The target is a glutaredoxin family protein from Bacillus.

Target sequence: MLVVLYSDDNCFYCQKQKEWFDAQNVEFDERDISKEKNLKEVQQLGAIGVPFTVIYKEYETIKISGLNYKKLKKHLGLV

Starting antibody Fv, with heavy (HC) and light (LC) chains each numbered sequentially: VH: EVQLVQSGAEVKKPGSSVKVSCKASGYTFTDYYMHWVRQAPGQGLEWIGYIYAGLDVTKYAQKFQGRVTLTSDKSTSTAYMELSSLRSEDTAVYYCARTLFSNYYDIVWGQGTTVTVSS VL: DIQMTQSPSSLSASVGDRVTITCRASEHEYMALSWYQQKPGKVPKLLIYNADKLKEGVPSRFSGSGSGTDFTLTISSLQPEDVATYYCQHANGEGITFGQGTRLEIK

Structure prediction before any mutation:
Amino acid sequence: MLVVLYSDDNCFYCQKQKEWFDAQNVEFDERDISKEKNLKEVQQLGAIGVPFTVIYKEYETIKISGLNYKKLKKHLGLV
Amino acid sequence: EVQLVQSGAEVKKPGSSVKVSCKASGYTFTDYYMHWVRQAPGQGLEWIGYIYAGLDVTKYAQKFQGRVTLTSDKSTSTAYMELSSLRSEDTAVYYCARTLFSNYYDIVWGQGTTVTVSS
Amino acid sequence: DIQMTQSPSSLSASVGDRVTITCRASEHEYMALSWYQQKPGKVPKLLIYNADKLKEGVPSRFSGSGSGTDFTLTISSLQPEDVATYYCQHANGEGITFGQGTRLEIK
């Protein structure tokens, strides 16, 4: 299971999302949208802003926009 | 100067379609998201969807899925909203508005297009 | 599906009053929360972005606050030109949601 977070250093809610992942002991790959490759990737995924989380599972891909702890807990198997 | 200029008012019969245009100038059309928002008389603002011309990506509010089509013409920097199967409750002012990815403070609105649906 | 509920739906206040309008999200799911002012026959005007950031050129009597699901727009001293309808707006990857609006009038 791969967790990818698209973020921006000037994004308050991106910082909150990272703090939440750390508090839950969730490892994630951070992709900074200041890099053009990452910006194009997240836009192609249909996002209109950050934070934007993608969870790659064996047979499914879950896209979660913004701070959505309910969906994150569900798809990460957390309580 | 950034401007969004919309097409003129329309009067339509129930069951027909309308296509509203929004011509952009003063910026690189493919770098911005174009949103469509409507407002019925005496009612609030209602988001319809967006088009991102840089990648030809569209997204529609669930309420409008199946009746709305958003397109653009990059050569003329023009966005279009087409709404089909019109009903009287579709009577509204329709706005285009542009935003950047993850940045909503630099928003620019078109002047609005009045669409009236009556028999 | 996030819904934004504003309170009150309308209010009347006197010049000089402190006015507070609230907006509640149905879920803790957002990327951006904005406040707009709209006068009759005009396009909406952005006042506040990212919950508490004042748009350039907007009078400092306007302020925003809140986090999680509860957000507030405050006018510290109501002026005659503040007669308008006010909307909160949430944006996320599912799109944009507006609150139903709050109509503000002068007594």

All structures and binding outcomes here are computed predictions, not measurements.

The first step is HC F101Y, in CDR-H3, where the phenylalanine nestles among target Ile33, Leu39, Val42, Gln43 and the loop from Ala47 to Val50. This mutation presumably makes the binder inferior to the start, which remains the working design. No reliable pose emerges, perhaps because this largely nonpolar pocket accommodates a hydroxyl poorly.

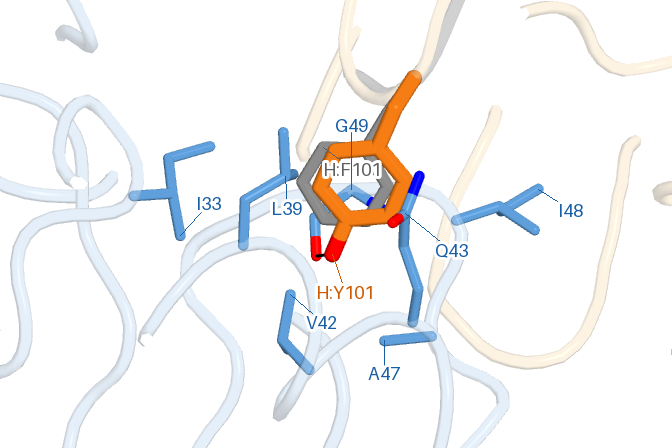
HC F101Y, old side chain gray and new orange, with target residues including Ile33, Leu39 and Val42 in blue. Dashes in these pictures mark polar contacts in a single prediction; the text goes by what most predictions agree on, which may be fewer bonds.

Next is LC G93N, in CDR-L3, where the glycine backbone hydrogen-bonds to target Ser65. Binding is likely to be comparable, so glycine stays. Asparagine keeps that bond and rests against Ser65, but HC Tyr50 loses its bond to target Gly46, possibly offsetting the gain.

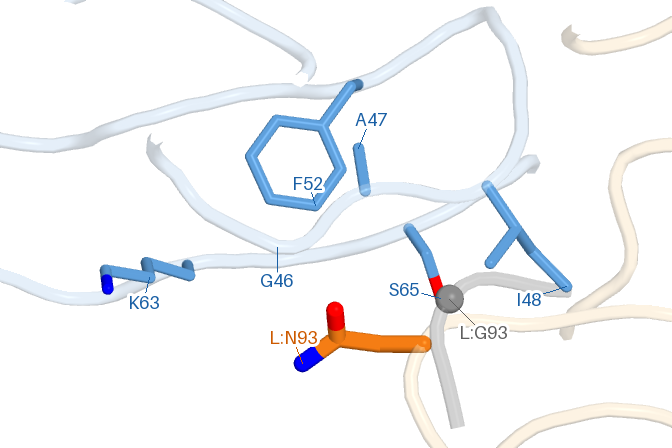
LC G93N near target Ile48, Phe52 and Ser65.

LC E29P replaces a CDR-L1 glutamate that bonds to target Asn68 and pairs backbones with target Leu67. With it applied, binding is presumably maintained, and the working design is unchanged. Proline makes no lasting contact, while LC Tyr30 trades target Tyr13 for Gly66. The glutamate's bonds appear dispensable.

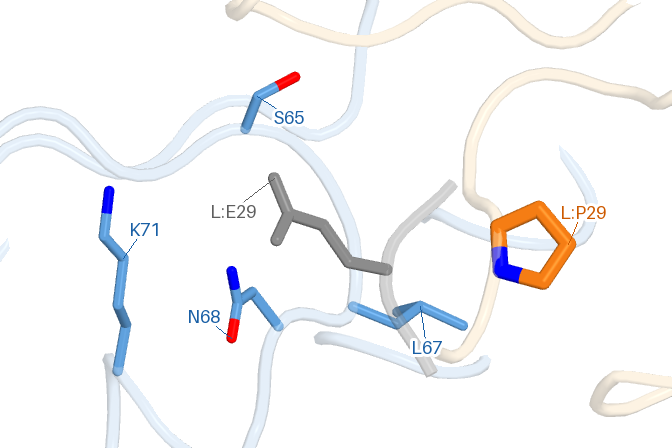
LC E29P near target Leu67 and Asn68.

HC T99I and LC E29I come together, changing a CDR-H3 threonine with no stable target contact and that same glutamate. The pair is predicted to bind less well than the working design and is dropped. Without a dependable pose or either mutation tested alone, the cause stays open.

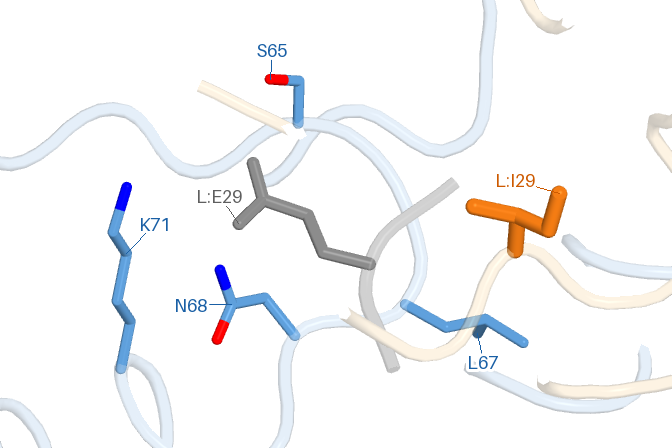
LC E29I overlaid on the earlier pose, near target Leu67 and Asn68.

HC L100K alters a CDR-H3 leucine that has no persistent contact with the target. If it is made, binding is likely to be far better, and this becomes the working design. Lysine only grazes target Ile48, while HC Leu55 gains contact with target Lys40, and HC Val57 with target Gln44. The lysine's own contact cannot explain so large a gain; it may help the heavy chain settle against the target's helix.

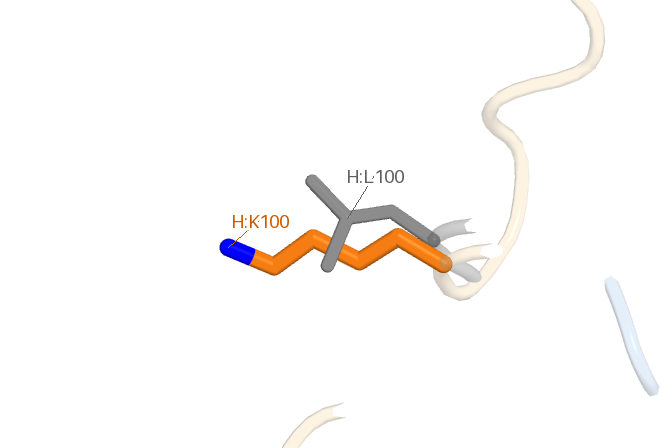
HC L100K, with no target residue near enough to draw.

The next step pairs HC L55P with LC G93Y. The CDR-H2 leucine lies against target Lys40 and Gln43, and the glycine bonds to target Ser65. Binding is presumably much reduced, so neither is kept. Tyrosine adds packing against target Gly46, Phe52 and Ser65, but proline only brushes target Gln44, which HC Val57 no longer touches. Lost helix packing could be responsible, as could the tyrosine's bulk.

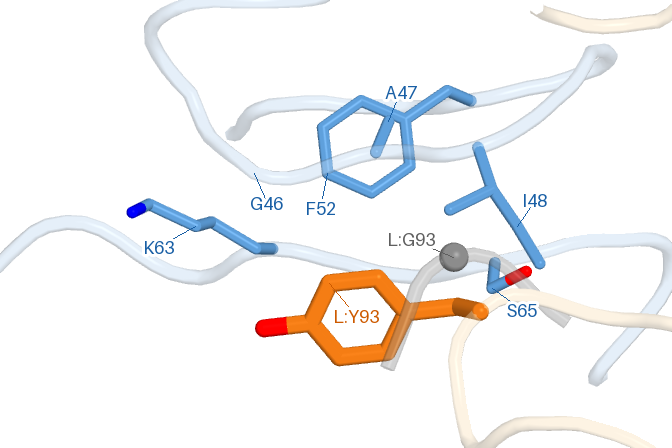
LC G93Y near target Gly46, Phe52 and Ser65.

HC L55F puts an aromatic ring in place of that leucine beside target Lys40 and Gln43. This presumably yields an inferior binder, and leucine stays. Phenylalanine keeps both contacts and adds target Gln44, so lost contacts are not the explanation. A flat ring may simply fit this surface less well.

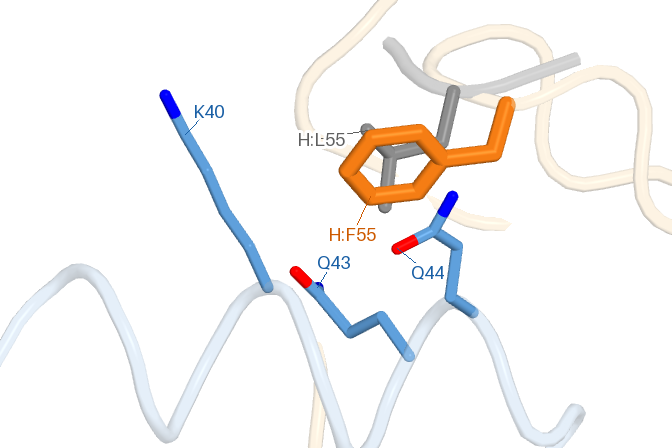
HC L55F beside target Lys40, Gln43 and Gln44.

LC G95Y changes a CDR-L3 glycine that just reaches target Ile48. Binding is likely to be better, and the mutation joins the working design. Tyrosine hardly touches Ile48 either. Elsewhere, HC Tyr33 bonds to target Gln43, LC Met31 meets target Pro51, and LC Glu27 replaces LC Glu29 in bonding to target Asn68, while LC Tyr30 loses its backbone bond to target Leu67. The benefit looks indirect, perhaps from a less flexible loop.

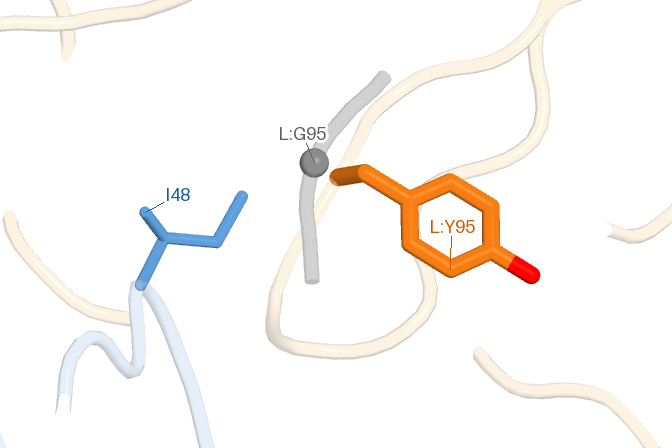
LC G95Y near target Ile48.

HC F101Y now comes with LC A32I, changing the pocket phenylalanine and a CDR-L1 alanine without a steady target contact. With both applied, predicted binding falls sharply, and they are discarded. Tyrosine occupies the same pocket and bonds to the backbone of target Gly49, isoleucine makes no lasting contact, and LC Glu27 loses its bond to target Asn68. The new bond may not repay the cost of stripping water from the hydroxyl, or isoleucine may crowd its neighbors.

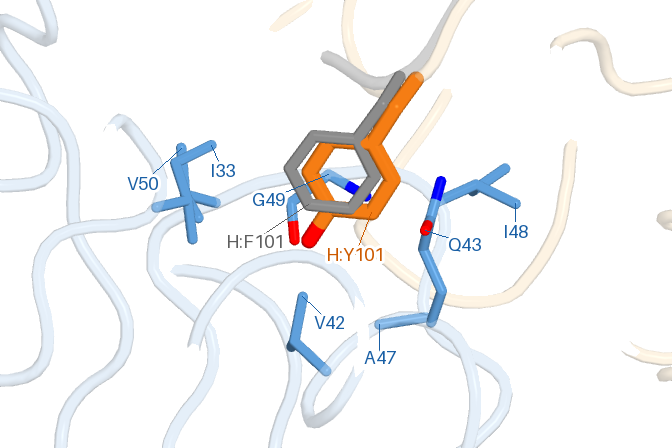
HC F101Y among target Ile33, Val42 and Gly49.

HC K59R exchanges a CDR-H2 lysine that has no regular target partner. The binder is presumably on par with the working design, which keeps lysine. Arginine brings its positive charge near target Lys63, HC Leu55 gains target Gln44, and LC Glu27 loses its bond to target Asn68. These effects may roughly cancel.

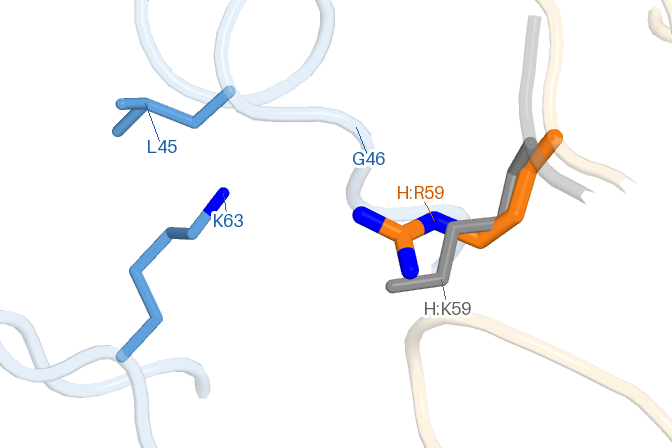
HC K59R near target Leu45, Gly46 and Lys63.

Next come HC Y33W and LC A32S. The CDR-H1 tyrosine bonds to target Gln43 and the Ala47 backbone and leans on Ile48; the alanine has no steady partner. Binding is likely to be far poorer, so the pair is set aside. Tryptophan touches target Gln43 and Ile48 but makes neither hydrogen bond, serine gains no contact, and HC Leu55 leaves target Lys40. The missing tyrosine hydroxyl is a plausible cause, though it is not isolated.

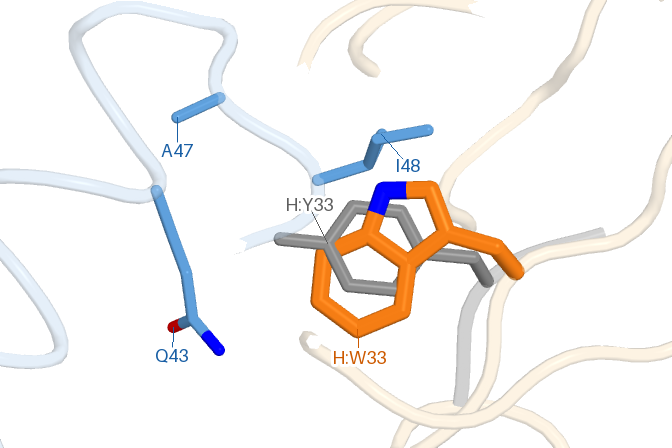
HC Y33W beside target Gln43, Ala47 and Ile48.

HC S102V and LC G93V change two residues that both now pair backbones with target Ile48. The CDR-H3 serine also touches target Gly49 and bonds to the Val50 backbone. Binding is presumably greatly reduced, and neither is retained. The pose shifts: HC Asn103 takes over bonding to target Val50, LC Val93 trades target Ile48 for Phe52 and Ser65, and HC Leu55 loses its helix contacts. Branched, nonpolar side chains may suit this close approach to the target's backbone poorly.

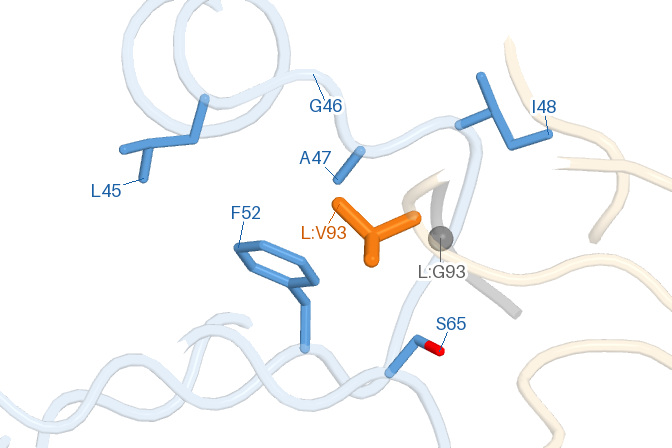
LC G93V near target Ile48, Phe52 and Ser65, with the old binder overlaid on the new pose.

HC Y33W is then combined with LC A32H, again replacing the tyrosine that bonds to target Gln43 and Ala47 and the noncontacting alanine. The predicted binder is far inferior, and the working design stands. No trustworthy pose is available to interpret. Both tryptophan variants also alter LC Ala32, so either position could be responsible.

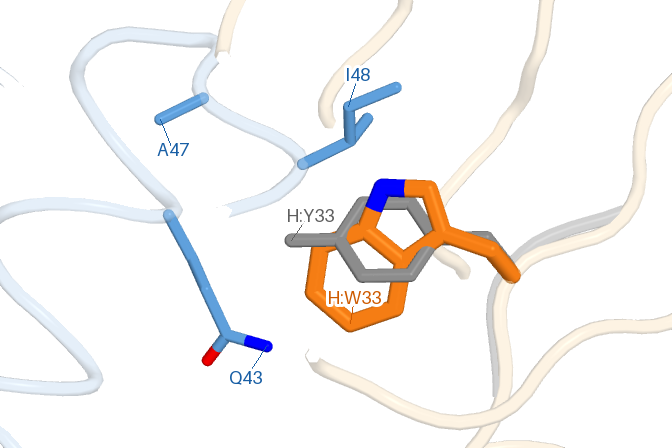
HC Y33W overlaid on the earlier pose, beside target Gln43, Ala47 and Ile48.

HC L55V shortens the leucine lying against target Lys40 and Gln43. If it is made, binding is likely to be poorer, so leucine remains. Valine touches target Gln43 and Gln44 but misses Lys40. Together with the phenylalanine result, this suggests that both reach and shape matter.

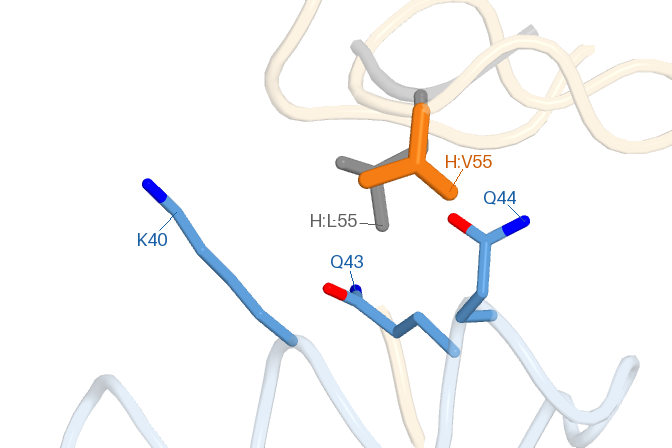
HC L55V beside target Lys40, Gln43 and Gln44.

HC Y52F and LC G93N change a CDR-H2 tyrosine resting on target Gln43 and the glycine bonded to target Ile48. Binding is presumably enhanced, and both enter the working design. Each keeps its contact, and asparagine adds bonds to the backbones of target Val50 and Pro51, with packing against Gly49, Val50 and Ser65. LC Glu29 regains its bond to target Asn68, while HC Tyr33 loses its bond to target Gln43. The asparagine's bonds may help, but LC G93N alone was neutral earlier, so the gain could depend on HC Y52F or the mutations adopted since.

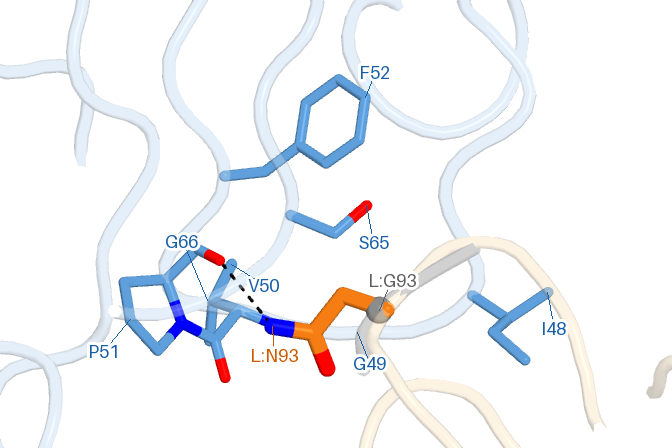
LC G93N beside target Ile48, Val50, Pro51 and Ser65.

HC F101Y is paired with LC E94R, changing the pocket phenylalanine and a CDR-L3 glutamate that touches target Phe52 and bonds to target Ser65. This presumably makes the binder far inferior, and both are rejected. No convincing pose forms. The hydroxyl is again suspect, though the charge reversal may contribute.

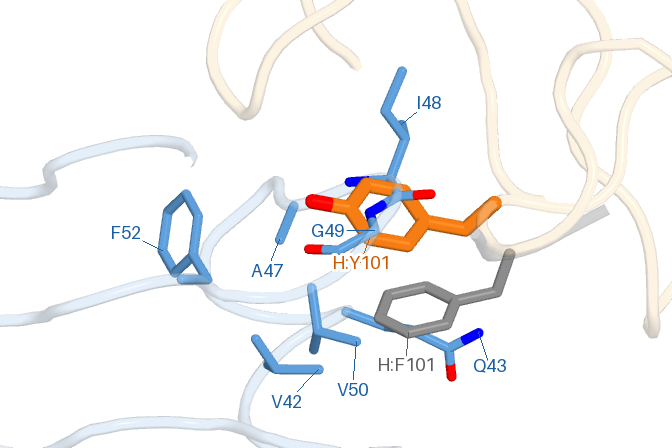
HC F101Y overlaid on the earlier pose, near target Val42, Ile48 and Val50.

The best design carries HC Y52F, HC L100K, LC G93N and LC G95Y. It is predicted to bind far better than the start, with moderate confidence in the modelled interface.

Final sequence: VH: EVQLVQSGAEVKKPGSSVKVSCKASGYTFTDYYMHWVRQAPGQGLEWIGYIFAGLDVTKYAQKFQGRVTLTSDKSTSTAYMELSSLRSEDTAVYYCARTKFSNYYDIVWGQGTTVTVSS VL: DIQMTQSPSSLSASVGDRVTITCRASEHEYMALSWYQQKPGKVPKLLIYNADKLKEGVPSRFSGSGSGTDFTLTISSLQPEDVATYYCQHANNEYITFGQGTRLEIK

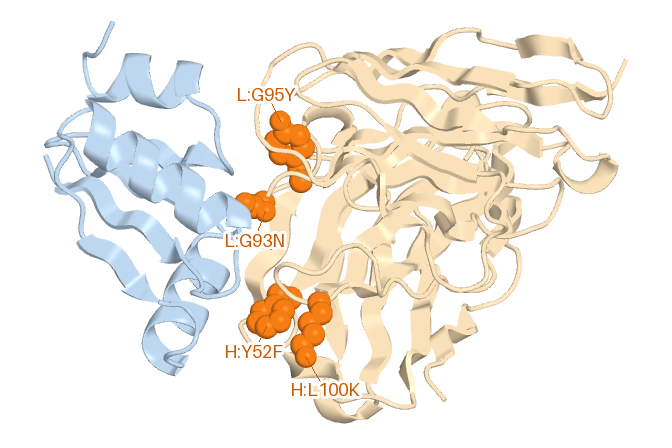
The final complex, target pale blue and binder pale orange, with mutated side chains as orange spheres.

The predictions favor a binder that grips the target's loop from Gly46 to Pro51 and the helix before it. HC Phe101 supplies a nonpolar ring between the two, while HC Tyr33, HC Tyr50, HC Ser102 and LC Asn93 offer polar groups to the loop's backbone. Along the helix, leucine is preferred at HC 55, supported by HC Phe52 and HC Val57, and LC Glu94 meets the target's strands. HC Lys100 and LC Tyr95 are favored despite little direct contact, whereas LC 29 tolerates proline and HC 59 arginine.

The predictions argue against tyrosine at HC 101 and phenylalanine or valine at HC 55. With less certainty, because they appear only in pairs, they also disfavor tryptophan at HC 33, proline at HC 55, valine at HC 102, valine or tyrosine at LC 93, arginine at LC 94, isoleucine at HC 99 or LC 29, and replacing LC Ala32.